The target is an ArsR/SmtB family transcription factor from the Terrabacteria group.

Target sequence: MEIASEIFRMLSDPTRIRIILALRMGELSVNHIADIVDKSPAAVSQHLAKMRLGKLVEARRHGTTMFYTLADEHATHLVTEAVFQAEHALDDAPRHHAIEHAAE

Starting nanobody binder, numbered sequentially along the chain: QVQLVESGGGLVRTGGSLRLSCAASGSISGSNAMKWYRQAPGLQREWIATILSSGGTIYASSVEGRFTGSRENEETVYLYLNNLEPEDTAVYYCEVLYLYSPPSYWGQGTQVTVSS

Here is the predicted structure of the unmutated complex.
Amino acid sequence: MEIASEIFRMLSDPTRIRIILALRMGELSVNHIADIVDKSPAAVSQHLAKMRLGKLVEARRHGTTMFYTLADEHATHLVTEAVFQAEHALDDAPRHHAIEHAAE
Amino acid sequence: QVQLVESGGGLVRTGGSLRLSCAASGSISGSNAMKWYRQAPGLQREWIATILSSGGTIYASSVEGRFTGSRENEETVYLYLNNLEPEDTAVYYCEVLYLYSPPSYWGQGTQVTVSS
Repeated sequence: MEIASEIFRMLSDPTRIRIILALRMGELSVNHIADIVDKSPAAVSQHLAKMRLGKLVEARRHGTTMFYTLADEHATHLVTEAVFQAEHALDDAPRHHAIEHAAE
Repeated sequence: QVQLVESGGGLVRTGGSLRLSCAASGSISGSNAMKWYRQAPGLQREWIATILSSGGTIYASSVEGRFTGSRENEETVYLYLNNLEPEDTAVYYCEVLYLYSPPSYWGQGTQVTVSS
């Protein structure tokens, strides 16, 4: 129970959600992530530091540049499920009650 | 959701070069990644390159230095394959990944065959 609460607390920040989504695009540097999520590299670096401590991401050095990958499959899956729920509704052709119902 | 069509494959000799194209049916705007994969017979699909909408590129170690990806415009991405070896023989696929959406479906791919 406490582990799940810690995950949700970490994921309550919209920028960290965007970083997780961006890291689906590949192994990325701070500058790559900053461009994708439209935040300063400094702000992204601060988020990545917290996410690394929380084991949501891992860092690896290539030359003089640090690269990041997703480290928590479950946390990542929670984020994608929450974000992609609207896509599920489109796939199943959801019913619209307010427009299509005859007055009964 | 845009449709993607891979093209530019063919038969080349060892040491040869090819340019693959990934063409979208519509504009690919916003924050996205165009990703290239390949699949040889009997093997799992292997990621090889990512070309970000911002212009950044990332390559798998197996192809780094030999393959170069670039964006032509909002509808077309190229993958330049240089110094090809028989081990590069595979069907090559592209996909687009948007920040807030699942990845595109796989297309039919384009066959690259490298003869010795």

All structures and binding outcomes described here are computed predictions, and none has been measured.

Due to the mutation of binder leucine 52 to threonine, the predicted interaction is severely undermined. In the starting design, this CDR2 leucine rests against target Met25, Leu28, His32 and Ile36, whereas the mutant cannot be placed reliably on the target. Threonine is shorter and more polar, and probably cannot cover this largely hydrophobic patch. The starting design remains the template.

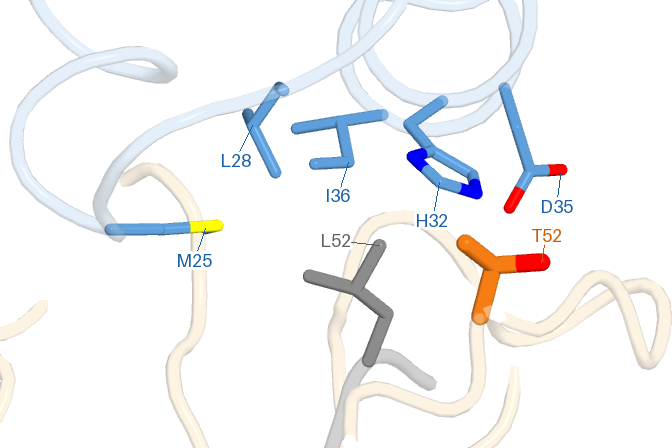
Leucine 52 to threonine near target Met25, Leu28, His32 and Ile36, with the old side chain gray, the new one orange and target residues blue. Only one of the repeated predictions is pictured each time, with dashes for its possible hydrogen bonds; the discussion ignores those that don't recur across predictions.

Put simply, changing binder isoleucine 58 to serine is predicted to make the nanobody stick more tightly. The CDR2 isoleucine lies against target His32, while serine hydrogen-bonds to the backbone of target Glu27, in a loop. Elsewhere, binder Trp47, Thr50 and Glu64 gain contacts with target Glu27, Met25 and His62, respectively, so the benefit may extend beyond the serine's own bond. This mutant becomes the template.

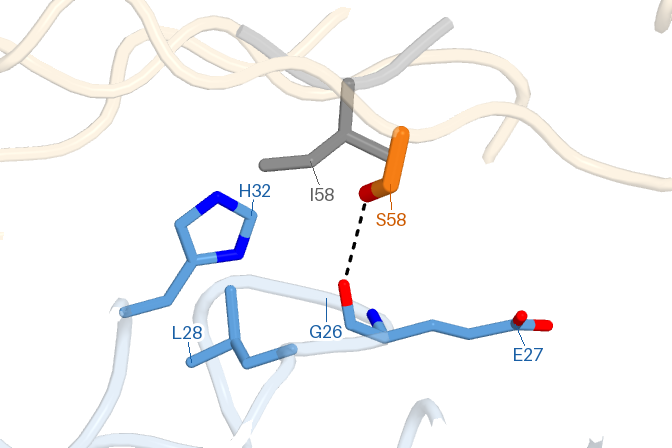
Isoleucine 58 to serine, with target Gly26, Glu27, Leu28 and His32.

Taken on its own, binder leucine 99 to tyrosine appears to strongly disfavor modelled binding. This CDR3 leucine contacts the helical target residues Leu21, Ala22 and Ile36, and its backbone hydrogen-bonds to target Arg24. No dependable complex emerges with tyrosine, whose ring may be too bulky for this site. The mutation is not kept.

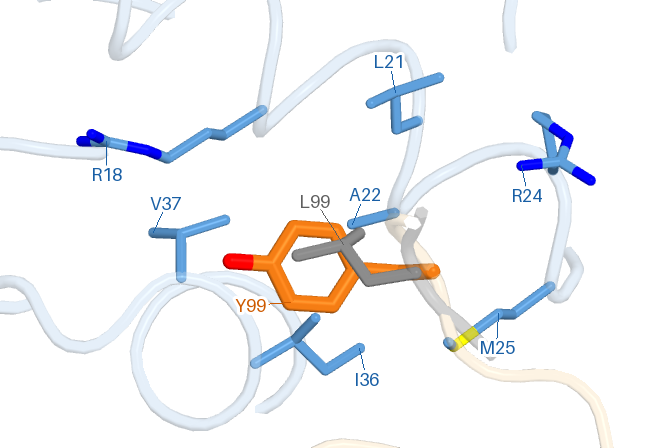
Leucine 99 to tyrosine, with target Arg18, Leu21, Ala22, Arg24, Met25 and Ile36.

With binder serine 58 changed to leucine, predicted affinity falls. Leucine trades the hydrogen bond to the target Glu27 backbone for contact with target Leu28. The binder shifts, its Lys35 and Thr50 no longer pack against target Met25, and its Trp47 leaves target Glu27. The new hydrophobic contact apparently does not repay these losses, and Ser58 stays.

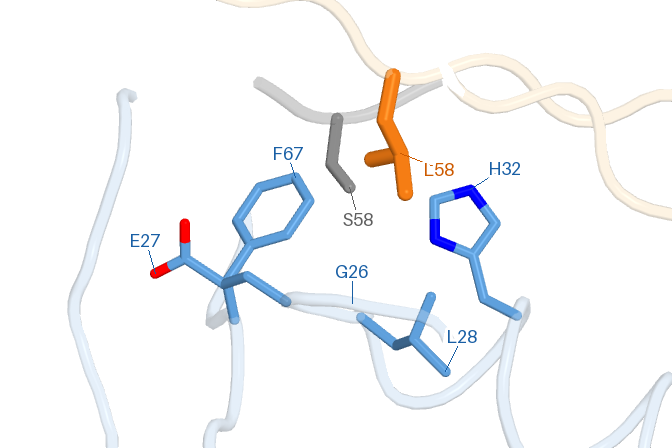
Serine 58 to leucine, with target Glu27, Leu28, His32 and Phe67.

Due to the mutation of binder tyrosine 98 to asparagine, the modelled interaction is greatly weakened. The tyrosine only grazes target Arg24 and Met25, yet its replacement leaves the binding position uncertain. Such light contacts do not explain the result, though the ring may help hold CDR3 in shape. The template is unchanged.

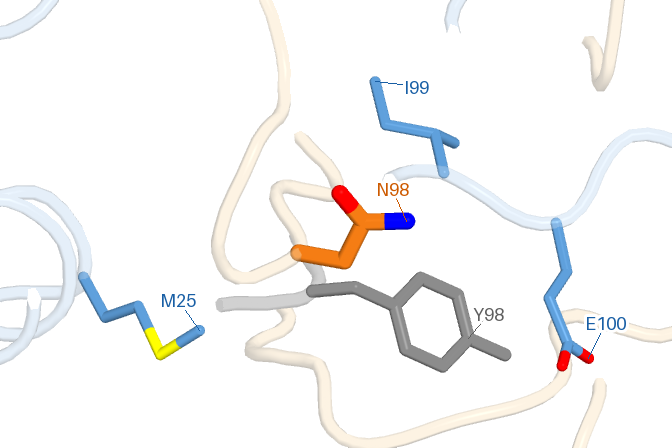
Tyrosine 98 to asparagine, with target Met25, Ile99 and Glu100.

Put simply, changing binder leucine 97 to methionine and proline 103 to glutamate is expected to make the nanobody stick more tightly. Methionine lies against target Arg24 and Met25, as leucine does, and neither residue at binder position 103 makes a lasting target contact. Binder Tyr100 loses its hydrogen bond to target Arg18. The contacts do not account for the gain, and neither CDR3 mutation can be credited alone. Both enter the template.

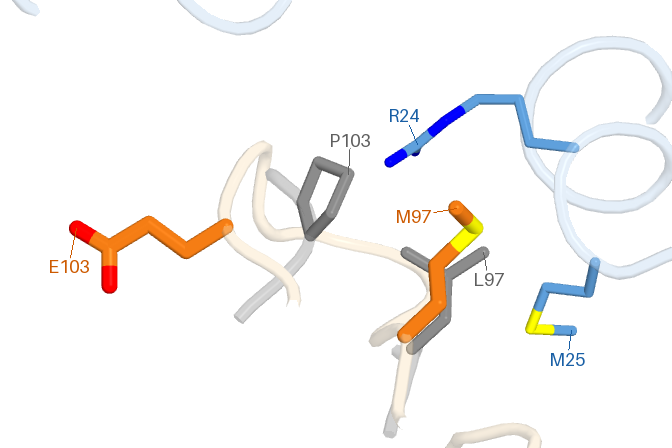
Leucine 97 to methionine and proline 103 to glutamate, with target Arg24 and Met25.

Taken on its own in this updated template, binder leucine 99 to tyrosine appears to disfavor predicted binding. Tyrosine retains the leucine's contacts with target Leu21, Ala22, Met25 and Ile36 and the backbone bond to Arg24, and adds a hydrogen bond to the target Arg18 backbone. However, binder Tyr100 loses contact with target Leu21, suggesting that the larger ring is accommodated at its neighbor's expense. Leu99 is retained.

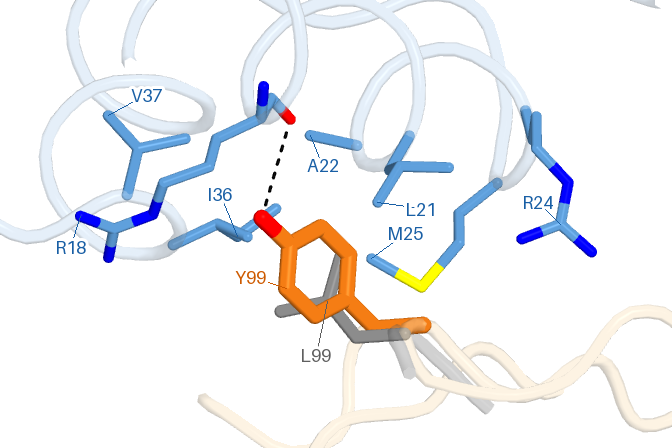
Leucine 99 to tyrosine, with target Arg18, Leu21, Ala22, Met25 and Ile36.

With binder leucine 99 changed to arginine, computed affinity falls sharply. No reliable binding arrangement is found. A long, positively charged side chain is probably a poor match for the hydrophobic site formed by target Leu21, Ala22, Met25 and Ile36, especially with target Arg18 and Arg24 nearby. The mutant is discarded.

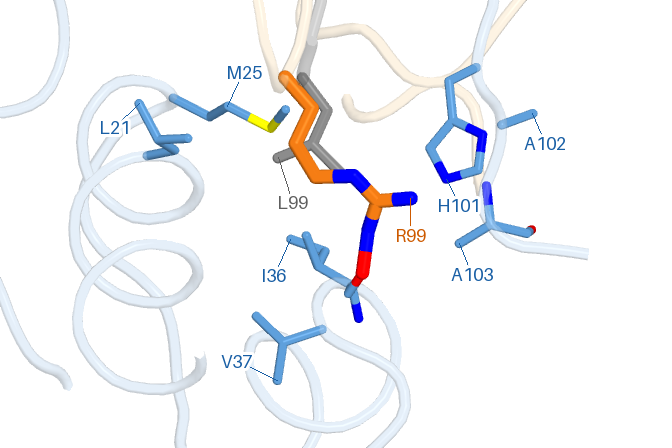
Leucine 99 to arginine, with target Leu21, Met25, Ile36 and Val37.

Due to the mutation of binder proline 102 to glutamine, the predicted interaction is badly undermined. The CDR3 proline sits against target Phe84, while glutamine instead hydrogen-bonds to target Arg24 and contacts Thr80. The binder moves, and its Tyr100 regains the bond to target Arg18, but its Ser101 loses a backbone bond to target Arg24. The new polar contacts may not make up for proline's rigidity and its fit against the aromatic ring. Pro102 stays.

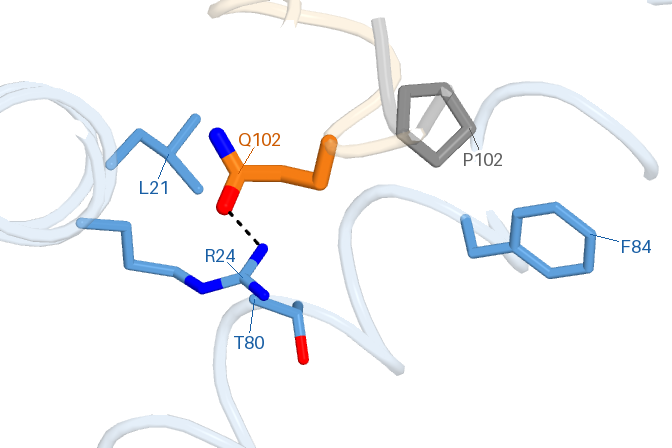
Proline 102 to glutamine, with target Leu21, Arg24, Thr80 and Phe84.

Put simply, changing binder serine 58 to leucine in the present template is predicted to make the nanobody stick more tightly. Leucine again gives up the bond to target Glu27, but now reaches target His32 and Phe67 as well as Leu28. As the binder shifts, its Lys35 switches its hydrogen bond from the target Arg24 backbone to that of Met25, and its Tyr98 backbone bonds to Arg24. Binder Thr50 loses its bond to target Met25, and Lys35 its packing there. The same mutation fares worse before Met97 and Glu103 are present, so its value seems to depend on the rest of the binder. Leu58 joins the template.

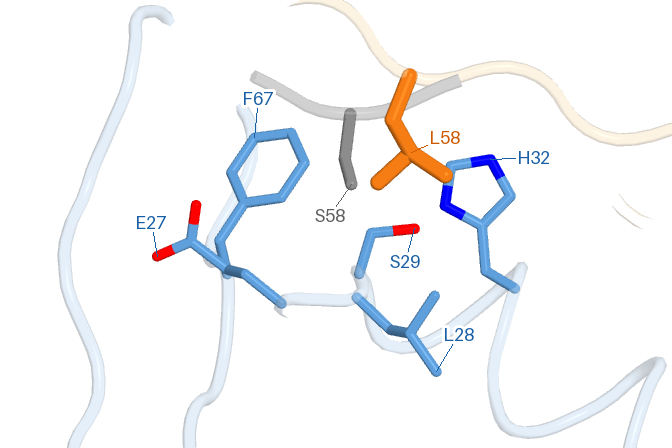
Serine 58 to leucine, with target Glu27, Leu28, His32 and Phe67.

Taken on its own, binder glycine 56 to glutamate appears to strongly disfavor modelled binding. The CDR2 glycine only brushes target His32, and glutamate forms a hydrogen bond to it. However, the binder is displaced, and although its Met97 gains contact with target Arg24, its Leu58 leaves target Phe67. The loop may need glycine's small size or backbone freedom here. The template keeps Gly56.

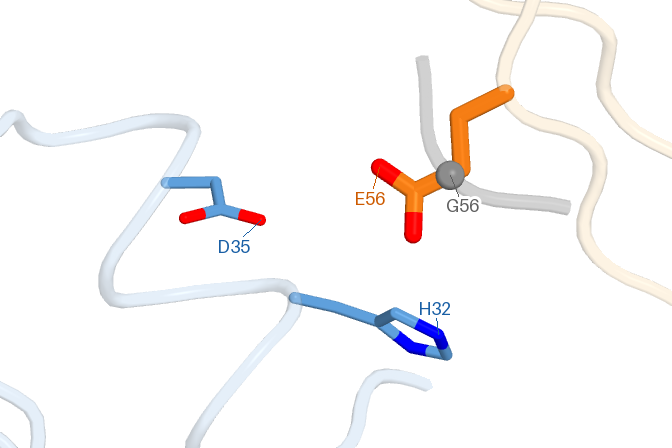
Glycine 56 to glutamate, with target His32 and Asp35.

With binder leucine 52 changed to methionine, predicted affinity drops steeply. Methionine keeps the contacts with target His32 and Ile36 but misses Leu28. Binder Met97 gains target Arg24, while binder Leu58 and Glu64 lose target Phe67 and His62, respectively. Together with the threonine mutant, this suggests that the site needs leucine's shape as well as its hydrophobicity. Leu52 remains.

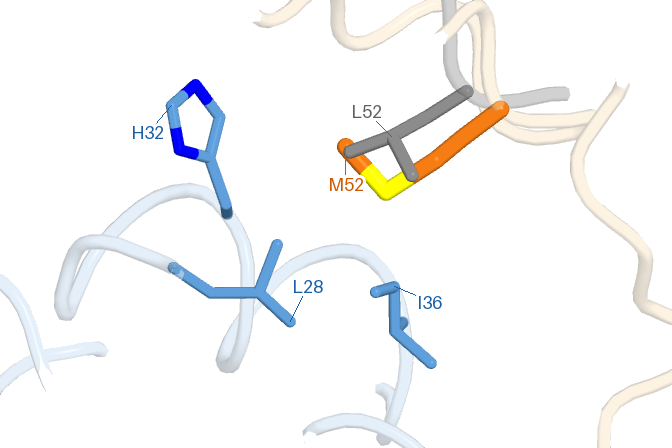
Leucine 52 to methionine, with target Leu28, His32 and Ile36.

Due to the mutation of binder glycine 56 to histidine, the computed interaction is greatly weakened. Histidine lies against target His32 and hydrogen-bonds to target Asp35, and binder Met97 again gains target Arg24. But binder Leu52 loses target His32, and binder Leu99 loses its backbone bond to target Arg24. As with glutamate, a side chain here seems to disturb more useful contacts than it creates. The mutation is not kept.

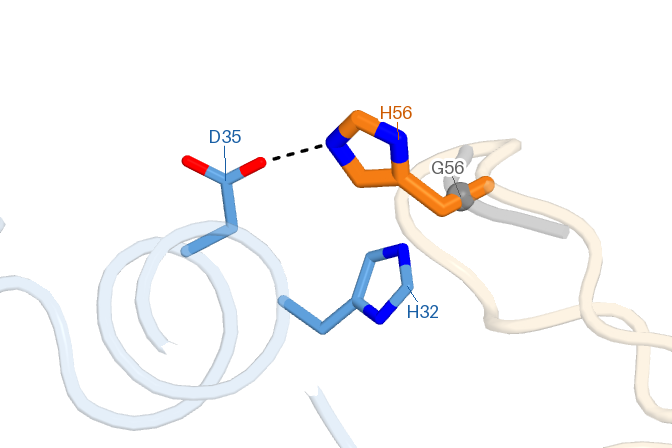
Glycine 56 to histidine, with target His32 and Asp35.

Put simply, changing binder proline 102 to aspartate is expected to make the nanobody stick far less tightly. Aspartate still touches target Phe84, but a charged carboxylate is a poorer partner for that ring than proline, and it leaves the backbone less constrained. The effect may spread, since binder Leu52 loses target Leu28 and binder Glu64 loses its bond to target His62. The template is unchanged.

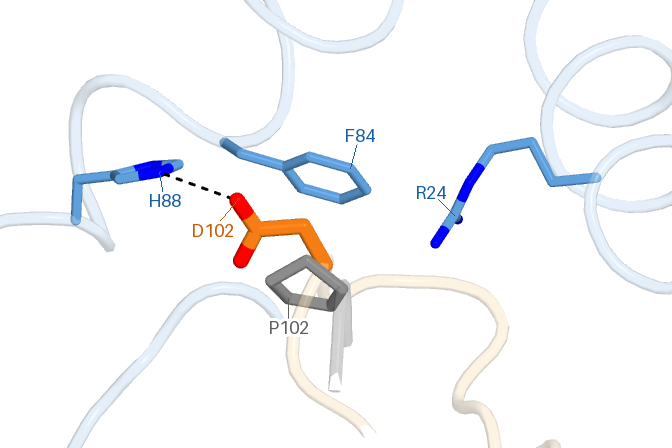
Proline 102 to aspartate, with target Arg24, Phe84 and His88.

Taken together, binder leucine 58 to valine, tyrosine 98 to phenylalanine, tyrosine 100 to leucine and serine 101 to arginine appear to favor predicted binding. Val58 keeps target Phe67 but gives up Leu28 and His32. Leu100 only skims target Leu21, Phe84 and Glu87, whereas tyrosine rests against Leu21. Phe98 and Arg101 preserve the backbone hydrogen bonds to target Arg24. These contacts offer no clear reason for the gain, and no single mutation can be credited. All four are carried into the template.

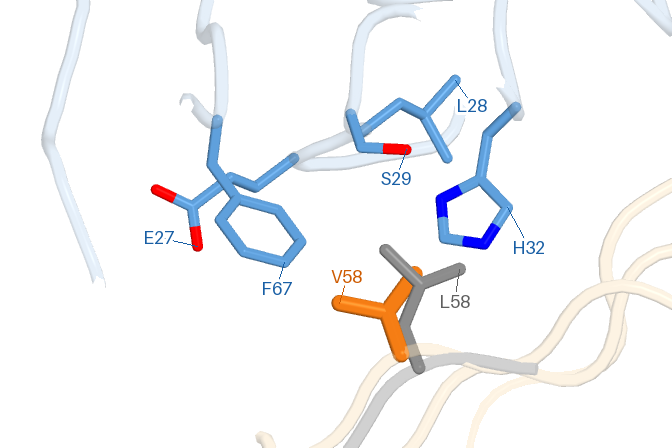
Leucine 58 to valine, with target Leu28, His32 and Phe67.

With binder proline 102 changed to methionine, modelled affinity falls sharply. Methionine keeps the contact with target Phe84 and adds target Arg24 and Thr80, so lost contact is not the explanation. Polar, charged and hydrophobic replacements all fare poorly, which points to proline's constraint on the CDR3 backbone. Pro102 is retained.

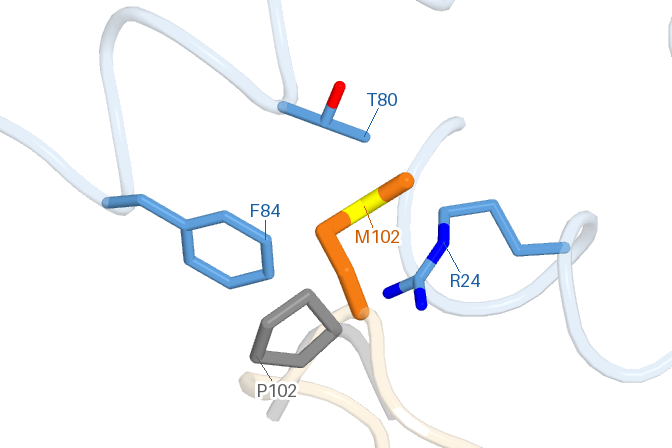
Proline 102 to methionine, with target Arg24, Thr80 and Phe84.

Due to the mutation of binder glycine 56 to proline and threonine 57 to aspartate, the predicted interaction is severely undermined. Proline presses against target His32, but the backbone bond from Thr57 to that histidine gives way to a glancing contact. Binder Leu52 and Val58 also lose target Leu28 and Phe67, respectively. CDR2 may be distorted, as would fit the other Gly56 replacements, although the two mutations cannot be separated. Neither is kept.

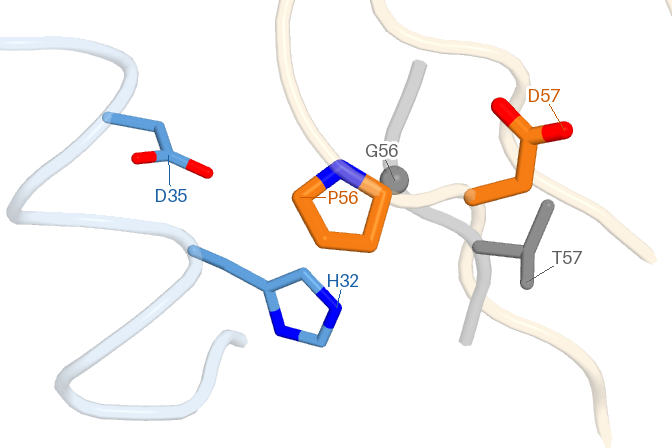
Glycine 56 to proline and threonine 57 to aspartate, with target His32 and Asp35.

Put simply, changing binder leucine 99 to valine is predicted to leave the nanobody sticking about as tightly as before. Valine retains target Leu21, Met25 and Ile36, loses Ala22, and makes a backbone hydrogen bond to target Arg24. The site seems to tolerate a smaller aliphatic side chain better than tyrosine or arginine. With no clear gain, the template keeps Leu99.

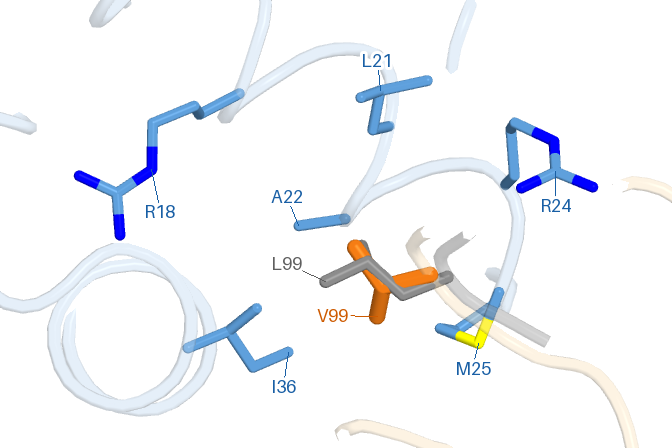
Leucine 99 to valine, with target Leu21, Ala22, Arg24, Met25 and Ile36.

The best design overall carries Val58, Met97, Phe98, Leu100, Arg101 and Glu103. It is predicted to bind far better than the starting design, and its interface is modelled with confidence.

Final sequence: QVQLVESGGGLVRTGGSLRLSCAASGSISGSNAMKWYRQAPGLQREWIATILSSGGTVYASSVEGRFTGSRENEETVYLYLNNLEPEDTAVYYCEVMFLLRPESYWGQGTQVTVSS

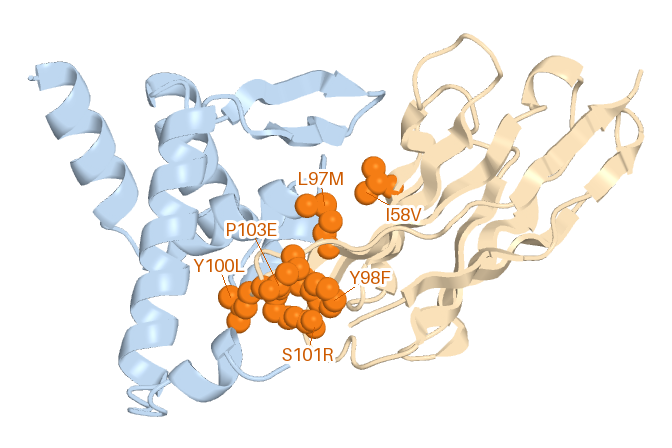
The whole final complex, with the target pale blue, the binder pale orange and side chains that differ from the start as orange spheres.

For this target, the predictions favor aliphatic side chains of the right size on its hydrophobic helical surface. Binder position 99 suits leucine or valine against target Leu21, Met25 and Ile36, and position 52 suits leucine against target Leu28, His32 and Ile36. Binder Ala33, Lys35 and Met97 surround target Met25, while Pro102 meets target Phe84. Position 58 depends on context, with valine against target Phe67 in the best design. Hydrogen bonds complete the interface, running from the backbones of binder Phe98 and Arg101 to target Arg24, from the binder Thr57 backbone to target His32, from binder Lys35 to the target Met25 backbone, and from binder Glu64 to target His62.

The predictions also favor keeping binder Gly56, Pro102 and an aromatic ring at position 98, probably for the loop shapes they support. They disfavor tyrosine or arginine at 99, threonine or methionine at 52, and side chains at 56 or 102 that add a local contact at the expense of the wider fit.